A valine lies at the center of the site, on a helix that also displays a proline, two isoleucines, a leucine and two arginines, with a pair of lysines on a helical stretch nearby. The target is large ribosomal subunit protein bL17 from a Planctomycetota bacterium, and the binder is a 71-residue minibinder that meets it with two helices.

Target sequence: MRHRKDHRKLGRKIGPRIALMRSLTRALILYGRIKTTVAKAKEARRYAEKLVTIAKKGVGGDPIKRVNAIRRALSMLPDKPVIKKLFDVVVPLLEDRNGGYTRIVHLPTPRLGDKAEQAFLEFVVPIPRTKESGEVE

Starting binder sequence: SLEEEYEEKAELLESLIELWFERDEDGEGYQPSEPEEPYAHMSDDELLEEIIKLAEELEKLLEEIEEEEQQ

Co-folded model of the target and the binder:
């Protein structure tokens, strides 16, 4: 009866979900906020806040801790320019917080039909947007 | 001494982290570096692996230093 369910925990085919979380978190870091379904926003929030927590542990004078934070951050989001922005821009702006780095703002969405509810996922502080030319405002 | 070895490797580690972040090679594959050879010739992936390895060595060295101080 539950033979197939015992093997679902092996995680053999989790690439698409992780790829989605990476894409959403990348956009969140680059632009400071994203629009998605409420369900995806909740999952991406956990992913993004874990990433911020990891990076904050590496902001210190200890190069060992900095390397460990970089390694763990890249494991979650293998995108060097985005990880650089995370360490150099995002984390300093969130330095005074211990959790609660993001919020979800629900959008007015029709309840009729099968449409998913929409929301913004955004950092609780303004994040300079990355422009096409690499400029930061 | 163990402390001197730690300090030398920690300075190297910091310079390699700086190189890895500031190096933006999209078509060259090679760029002169202020750190020692062979790091200047490593790809970003290879350099990151060396950075991780050096950090692990430093971690072990720190544990050895702390154990000696307990005596």
């Amino acid at each position: 009866m539950r033979h197939r369910k015992d093997h679902r925990k092996l995680g053999r085919k989790i690439g698409p979900r992780i790829a989605l979380m990476r894409s959403l978190t990348r956009a969140l870091i680059l632009y400071g906020r994203i629009k998605t379904t409420v369900a995806k926003a909740k999952e991406a929030r956990r992913y993004a806040e874990k990433l911020v927590t990891i990076a904050k542990k590496g902001v210190g004078g200890d190069p060992i801790k900095r390397v460990n934070a970089i390694r763990r951050a890249l494991s979650m989001l293998p995108d060097k320019p985005v990880i650089k922005k995370l360490f150099d821009v995002v984390v300093p702006l969130l330095e005074d917080r211990n959790g609660g780095y993001t919020r979800i703002v629900h959008l007015p969405t029709p309840r009729l039909g099968d449409k998913a509810e929409q929301a913004f996922l955004e950092f609780v502080v303004p994040i300079p947007r990355t422009k096409e030319s690499g400029e930061v405002e | 001494s163990l402390e001197e070895e730690y300090e030398e490797k920690a300075e190297l580690l910091e310079s390699l982290i700086e190189l890895w972040f500031e190096r933006d090679e999209d078509g060259e594959g090679y760029q002169p570096s202020e750190p020692e050879e062979p790091y200047a010739h490593m790809s970003d992936d290879e350099l990151l692996e060396e950075i991780i390895k050096l950090a692990e060595e430093l971690e072990k060295l720190l544990e050895e230093i702390e154990e000696e101080e307990q005596q």

Every structure and effect described here is computed, and none has been confirmed by experiment. Replacements are always in the binder, and each mutant is built from and compared with the running best, which is initially the starting design.

## Mutant 1: position 58

Q: Leu58, in the binder's second helix, rests against the target's Ile64. What does p.Leu58Glu do?

A: It is expected to hurt badly, and it is discarded. The mutant cannot be placed reliably on the target. A carboxylate is costly to strip of water, so it is probably a poor partner for the hydrocarbon side chain of isoleucine.

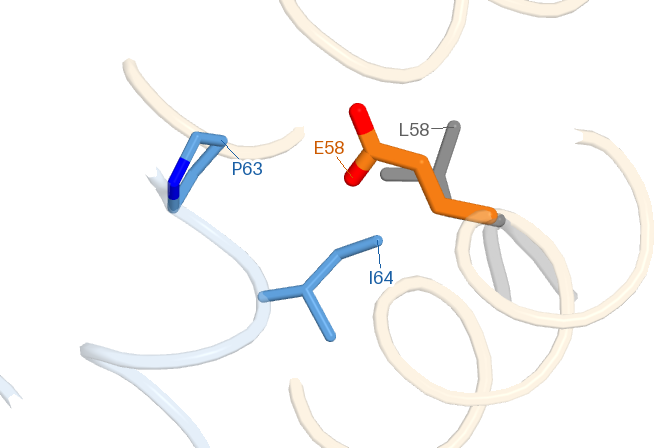
The replacement p.Leu58Glu is overlaid on the earlier design's pose by target Pro63 and Ile64, with the old side chain gray, the new one orange and target residues blue. Here and below, any dashes link polar atoms that lie close in one sampled model; the text goes by what most predictions agree on, which may be fewer bonds.

## Mutant 2: position 17

Q: Ile17, in the binder's first helix, lies against the target's Val67. How does p.Ile17Glu fare?

A: Predicted binding is greatly reduced, so Ile17 stays. No dependable pose emerges. Although the target's Arg66 is nearby, any attraction to it apparently fails to repay the loss of a nonpolar contact with the valine.

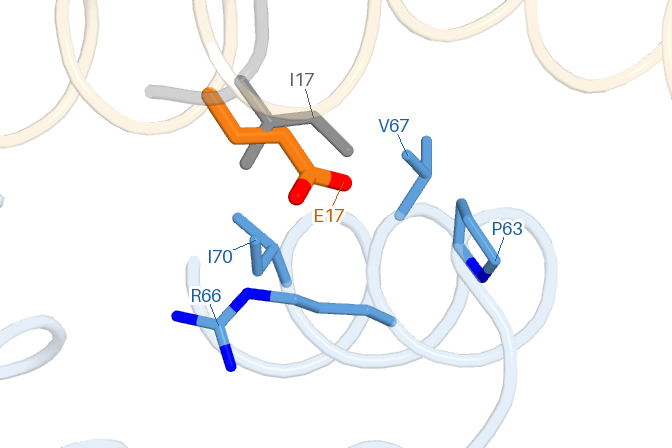
Target Pro63, Arg66, Val67 and Ile70 are drawn with p.Ile17Glu.

## Mutant 3: position 55

Q: Ala55 reaches the target's Val67 from the second helix. What follows from p.Ala55Asp?

A: The modelled interface deteriorates sharply, and the mutant is dropped. Its position on the target is uncertain. Aspartate holds its charge close to the backbone, with little chance of steering it away from the valine, and it is also a weaker helix former than alanine. Either could contribute.

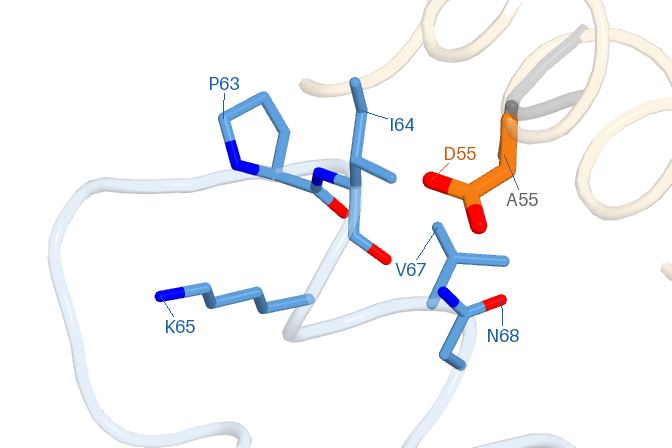
Here p.Ala55Asp is overlaid on the earlier design's pose beside target Ile64, Val67 and Asn68.

## Mutant 4: position 21

Q: The ring of Phe21, in the first helix, touches the target's Ile70 and Lys84. What is the effect of p.Phe21Gln?

A: It is predicted to be harmful, though less so than the earlier replacements, and Phe21 is retained. Again the pose is unreliable. A polar amide probably cannot match the ring as a cover for isoleucine and the carbon chain of lysine.

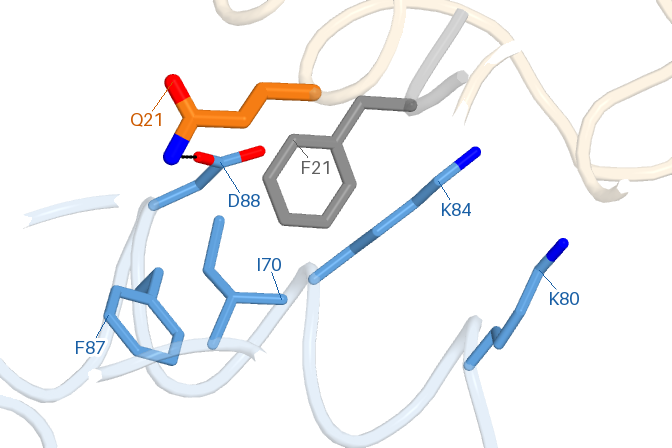
Target Ile70, Lys80, Lys84 and Phe87 appear with p.Phe21Gln.

## Mutant 5: position 51

Q: Ile51, in the second helix, also contacts the target's Val67. What happens with p.Ile51Lys?

A: Predicted binding is much reduced, leaving the running best as it is. The model finds no trustworthy arrangement of the pair. Lysine likely brings a charge into a nonpolar contact, on a target surface that is already positive.

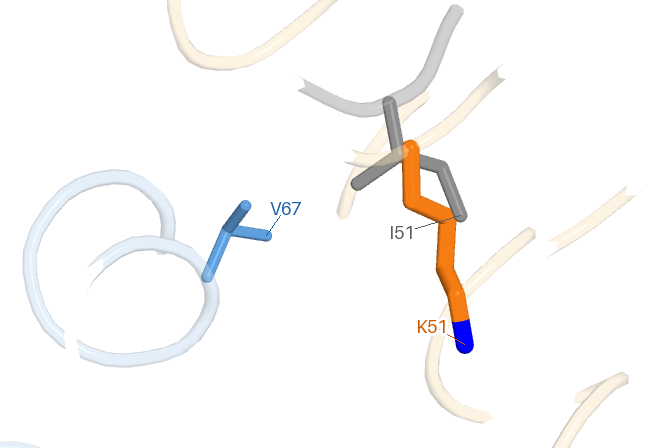
The close-up shows p.Ile51Lys and target Val67.

## Mutant 6: positions 51 and 59

Q: In the second helix, Ile51 meets the target's Val67, while Glu59 only grazes the target's Ile64 and Asn68. What does p.Ile51Val + p.Glu59Gln do?

A: The modelled interface improves, and this mutant becomes the running best. Val51 keeps the contact with Val67, and Gln59 brushes Ile64. Elsewhere, binder Ile17 reaches target Pro63, and binder Phe21 gains a backbone hydrogen bond with target Lys84. A smaller nonpolar side chain may let the helices settle closer, or a neutral amide may suit the edge of Ile64. The two contributions cannot be separated.

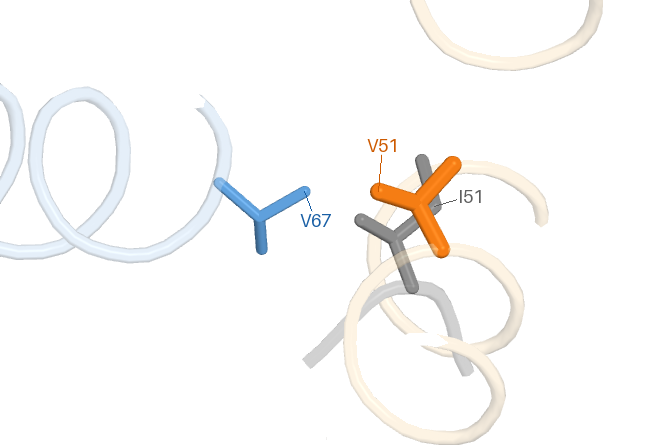
The replacement p.Ile51Val is shown next to target Val67.

## Mutant 7: positions 20 and 25

Q: Trp20, in the first helix, touches the target's Ile70, Leu74 and Lys80, with a backbone hydrogen bond to that lysine. Glu25, in the loop, skims the target's Lys84. How does p.Trp20Phe + p.Glu25Pro fare?

A: Predicted binding is essentially unchanged, and neither replacement is carried forward. Phe20 keeps Leu74, Lys80 and the hydrogen bond but leaves Ile70, while Pro25 lies just within reach of Lys80. Binder Ile17 picks up target Ile70, and binder Phe21 picks up target Lys80 and Ile83. However, binder Glu14 and Ile17 lose target Pro63, and Phe21 loses its hydrogen bond to Lys84. The gains and losses may cancel.

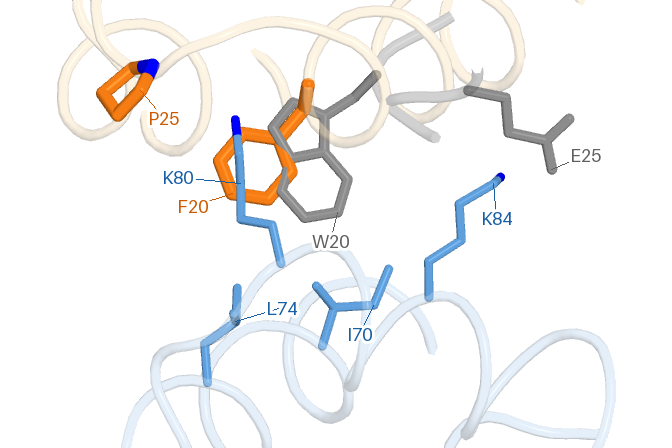
Target Ile70, Leu74, Lys80 and Lys84 are drawn with p.Trp20Phe + p.Glu25Pro.

## Mutant 8: position 53

Q: Lys53, in the second helix, has no lasting contact with the target. What comes of p.Lys53Ala?

A: It is predicted to be harmless, but brings no gain and is not kept. Ala53 makes no lasting contact either, which probably explains the indifference. A backbone hydrogen bond appears between binder Arg23 and target Lys80, while the one between binder Phe21 and target Lys84 disappears.

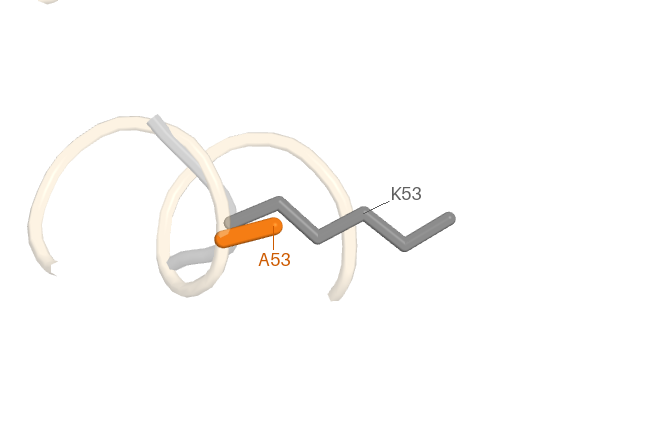
The replacement p.Lys53Ala is shown with no target residue near enough to draw.

## Mutant 9: positions 13, 14 and 25

Q: In the first helix, Leu13 touches the target's Pro63 and Val67, and Glu14 touches Pro63 while forming a salt bridge with the target's Arg66. Loop residue Glu25 grazes the target's Lys84. What does p.Leu13Ile + p.Glu14Leu + p.Glu25Asp do?

A: The combination is expected to help, and all three replacements enter the running best. Ile13 and Leu14 both lie against Pro63, the salt bridge is gone, and Asp25 has no stable contact. Binder Leu58 now also reaches Pro63, and binder Gln59 settles against target Ile64. Binder Ile17 loses Pro63, and binder Phe21 loses its hydrogen bond to Lys84. A more nonpolar collar around the proline may outweigh an exposed salt bridge, though no single replacement can be credited.

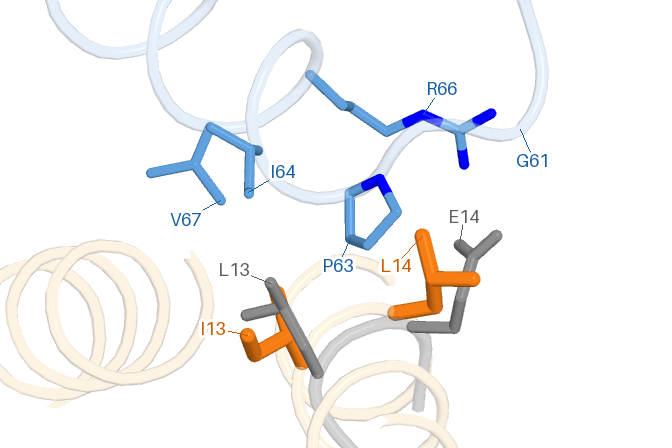
Target Pro63, Ile64, Arg66 and Val67 appear with p.Leu13Ile + p.Glu14Leu.

## Mutant 10: position 55

Q: Ala55, in the second helix, still sits against the target's Val67. What is the effect of p.Ala55Tyr?

A: It is predicted to be very harmful and is set aside. No convincing pose is found. A broad, rigid ring probably cannot fit into the space that a methyl group occupies, or bend out of the way.

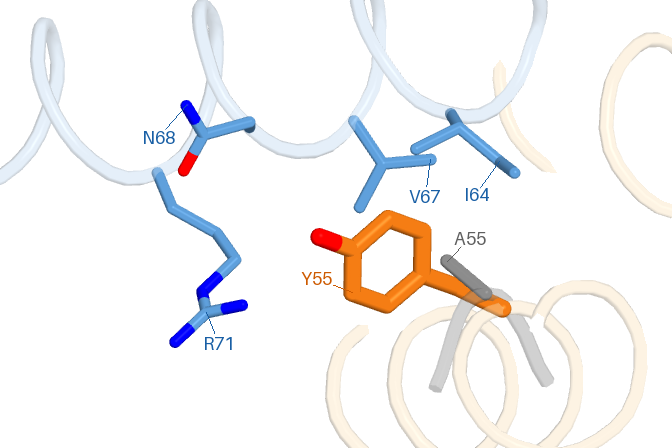
The close-up shows p.Ala55Tyr with target Ile64, Val67, Asn68 and Arg71.

## Mutant 11: positions 23 and 52

Q: Arg23, in the loop, makes a backbone hydrogen bond with the target's Lys80. Ile52, in the second helix, leans on the target's Arg71. How does p.Arg23Lys + p.Ile52Asp fare?

A: The modelled interface deteriorates severely, and both replacements are rejected. Lys23 has no persistent contact, whereas Asp52 still touches Arg71 and adds a salt bridge to it. A new charge pair is thus no guarantee of improvement. The cost may come from losing isoleucine's nonpolar bulk, from the altered loop, or from both.

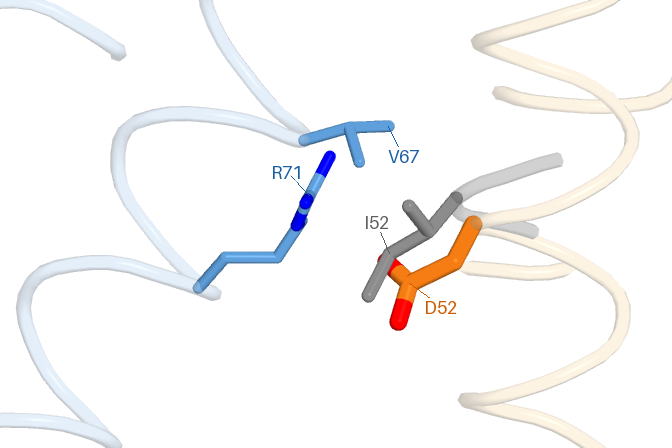
The replacement p.Ile52Asp is drawn beside target Val67 and Arg71.

## Mutant 12: positions 17, 23 and 48

Q: Ile17, in the first helix, now contacts the target's Arg66, Val67 and Ile70. Loop residue Arg23 has its backbone bond to the target's Lys80, and Leu48, in the second helix, lightly touches the target's Ile70 and Leu74. What follows from p.Ile17Tyr + p.Arg23Lys + p.Leu48Lys?

A: Predicted binding is heavily reduced, and nothing is carried forward. The pose is too uncertain for contacts to be read. Tyr17 could crowd the center of the interface, and Lys48 could put a charge beside nonpolar residues, but the blame cannot be assigned among the three.

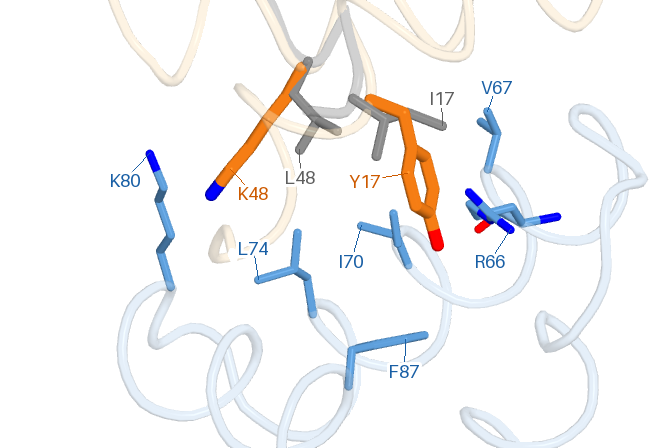
Here p.Ile17Tyr + p.Leu48Lys is overlaid on the earlier design's pose near target Arg66, Val67, Ile70 and Leu74.

## Mutant 13: positions 23 and 55

Q: Arg23 links the loop to the target's Lys80 through a backbone hydrogen bond, and Ala55, in the second helix, meets the target's Val67. What happens with p.Arg23Asn + p.Ala55Lys?

A: Predicted binding is about the same, so the running best stands. Asn23 has no regular contact. Lys55 lies along target Ile64 and Val67 and hydrogen bonds to target Asn68, although its charge comes close to that of target Arg71. Unlike aspartate or tyrosine, lysine can probably lay a slim, flexible chain over the valine and carry its polar tip clear. With both replacements present, opposing effects could also be cancelling.

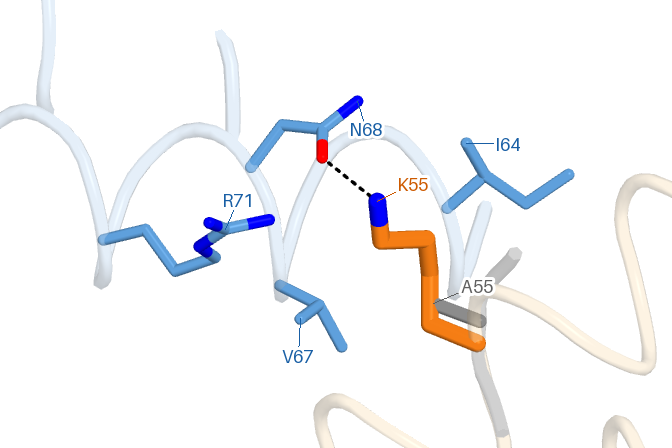
Target Ile64, Val67, Asn68 and Arg71 are shown with p.Ala55Lys.

## Mutant 14: position 23

Q: Loop residue Arg23 retains its backbone hydrogen bond with the target's Lys80. What does p.Arg23Val do?

A: It is expected to hurt a great deal, and Arg23 stays. Val23 only skims Lys80, without the hydrogen bond. That loss is an incomplete explanation, since the mutant with Asn23 also lacks the bond and holds its ground. Valine branches close to the backbone and may disfavor the shape this loop needs.

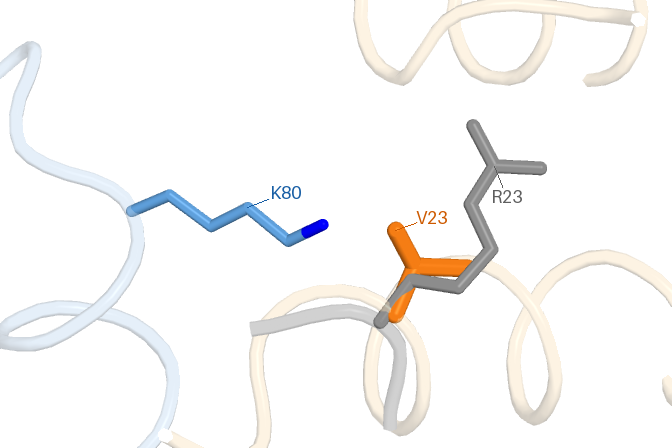
The close-up shows p.Arg23Val near target Lys80.

## Mutant 15: position 21

Q: Phe21, in the first helix, lies against the target's Ile70 and Lys84. How does p.Phe21Leu fare?

A: It is predicted to be harmless, without a gain, and is not adopted. Leu21 contacts the target's Phe87 instead. Binder Trp20 moves its backbone hydrogen bond from target Lys80 to Lys84, which it now also touches, and binder Asp44 moves its salt bridge the same way. This end of the interface appears able to rearrange around another nonpolar side chain.

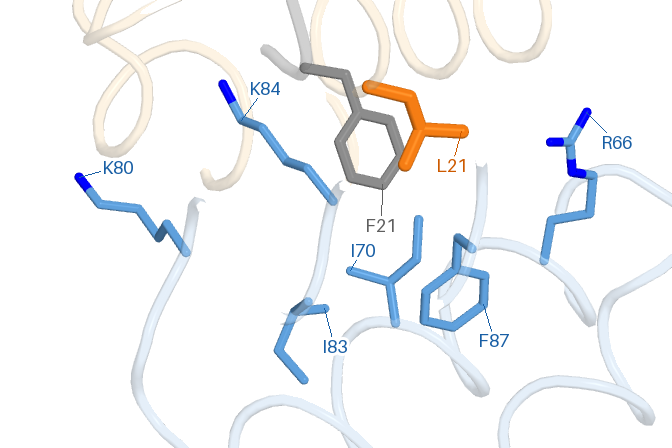
Target Ile70, Lys80, Lys84 and Phe87 are drawn with p.Phe21Leu.

## Mutant 16: position 21

Q: With Phe21 still against the target's Ile70 and Lys84, what is the effect of p.Phe21Tyr?

A: The modelled interface deteriorates greatly, and the mutant is discarded. Tyr21 makes only glancing contact with the target's Arg66, Lys84 and Phe87. The added hydroxyl may find neither room nor a partner where the ring normally sits. Taken with the glutamine and leucine results, this suggests that the position prefers pure hydrocarbon.

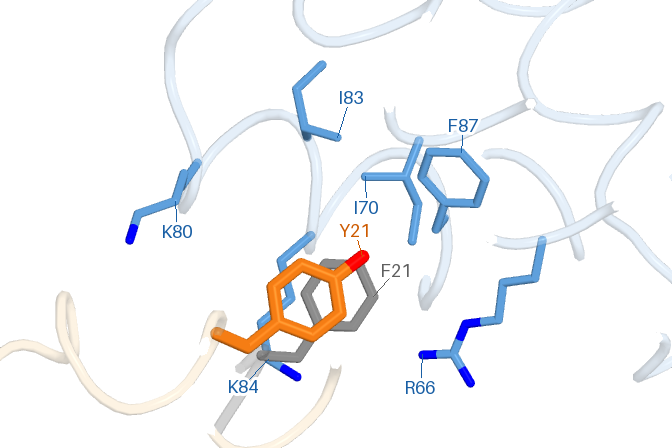
The replacement p.Phe21Tyr appears with target Arg66, Ile70, Lys84 and Phe87.

## Mutant 17: positions 14, 23 and 58

Q: Leu14, in the first helix, touches the target's Pro63, and Leu58, in the second, touches the target's Pro63 and Ile64. Loop residue Arg23 has its backbone bond to the target's Lys80. What comes of p.Leu14Ile + p.Arg23Ile + p.Leu58Ala?

A: Predicted binding is strongly reduced, and none of the three is kept. Ile14 hardly reaches Pro63, Ala58 retains only Ile64, and binder Gln59 loses its hold on Ile64. Ile23 merely brushes target Lys84. Thinner cover over the proline is a plausible cause, as is another valine-like branch in the loop, and this mutant cannot distinguish them.

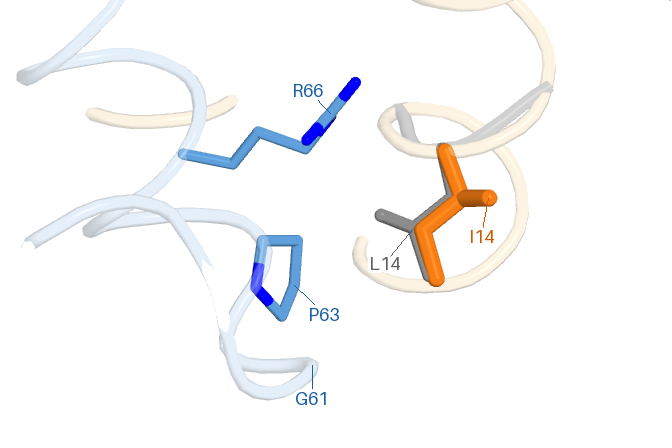
Target Gly61, Pro63 and Arg66 are shown with p.Leu14Ile.

## Mutant 18: position 20

Q: Trp20, in the first helix, contacts the target's Ile70, Leu74 and Lys80 and has a backbone hydrogen bond to Lys80. What does p.Trp20Phe do alone?

A: It is predicted to be helpful and is carried forward. Phe20 gives up Ile70 but keeps Leu74, Lys80 and the hydrogen bond. Binder Phe21 gains target Lys80 and Ile83, while binder Arg23 brings its positive charge near Lys80. The smaller ring probably lets its neighbor nestle in more fully. The same replacement brings no gain in mutant 7, where either the accompanying Pro25 or the different residues at positions 13 and 14 could account for the difference.

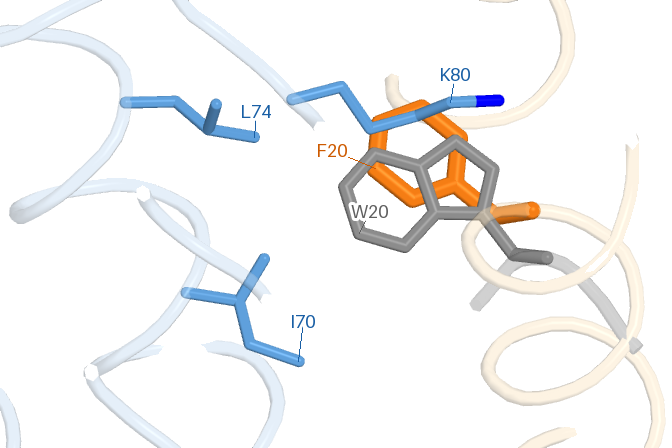
The close-up shows p.Trp20Phe with target Ile70, Leu74 and Lys80.

## What the target asks of a binder

The best design overall is mutant 18, which carries p.Leu13Ile + p.Glu14Leu + p.Trp20Phe + p.Glu25Asp + p.Ile51Val + p.Glu59Gln. Its predicted binding is greatly improved over the start, and its interface is modelled with confidence.

Final binder sequence: SLEEEYEEKAELILSLIELFFERDDDGEGYQPSEPEEPYAHMSDDELLEEVIKLAEELQKLLEEIEEEEQQ

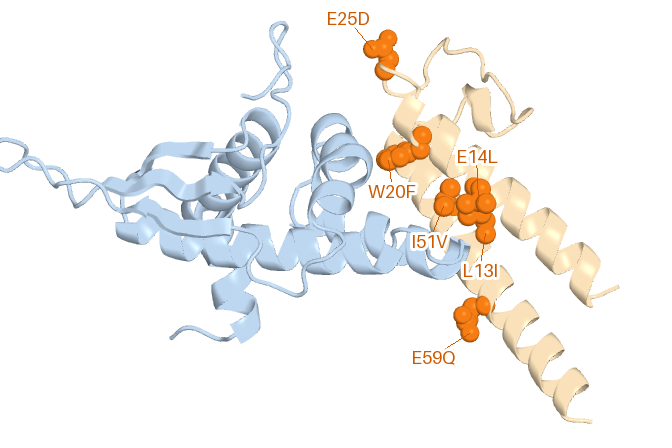
The whole final complex is shown with the target pale blue, the binder pale orange and the side chains that differ from the start as orange spheres.

The predictions favor a nonpolar center, with binder Ile17, Val51 and Ala55 surrounding the target's Val67. Lysine appears tolerable at position 55, at least alongside Asn23. At one end, they favor leucines at binder positions 14 and 58 around the target's Pro63, with Leu58 and Gln59 against the target's Ile64. At the other, they favor Phe20 against the target's Leu74 and Lys80, and Phe21 among the target's Ile70, Lys80, Ile83 and Lys84, with leucine an acceptable alternative at 21.

Around the rim, binder Leu48 meets target Leu74, binder Ile52 meets target Arg71, and binder Arg23 keeps its backbone bond to target Lys80. Binder Glu22 and Asp44 form modelled salt bridges with target Lys84 and Lys80, respectively, though no mutant tests their worth.

The predictions argue against glutamate at binder positions 17 and 58, lysine at 51, aspartate or tyrosine at 55, polar groups at 21, and valine at 23. Although the target is rich in positive charge, they favor covering its nonpolar patch with well-fitted hydrocarbon and leaving acidic side chains at the edge.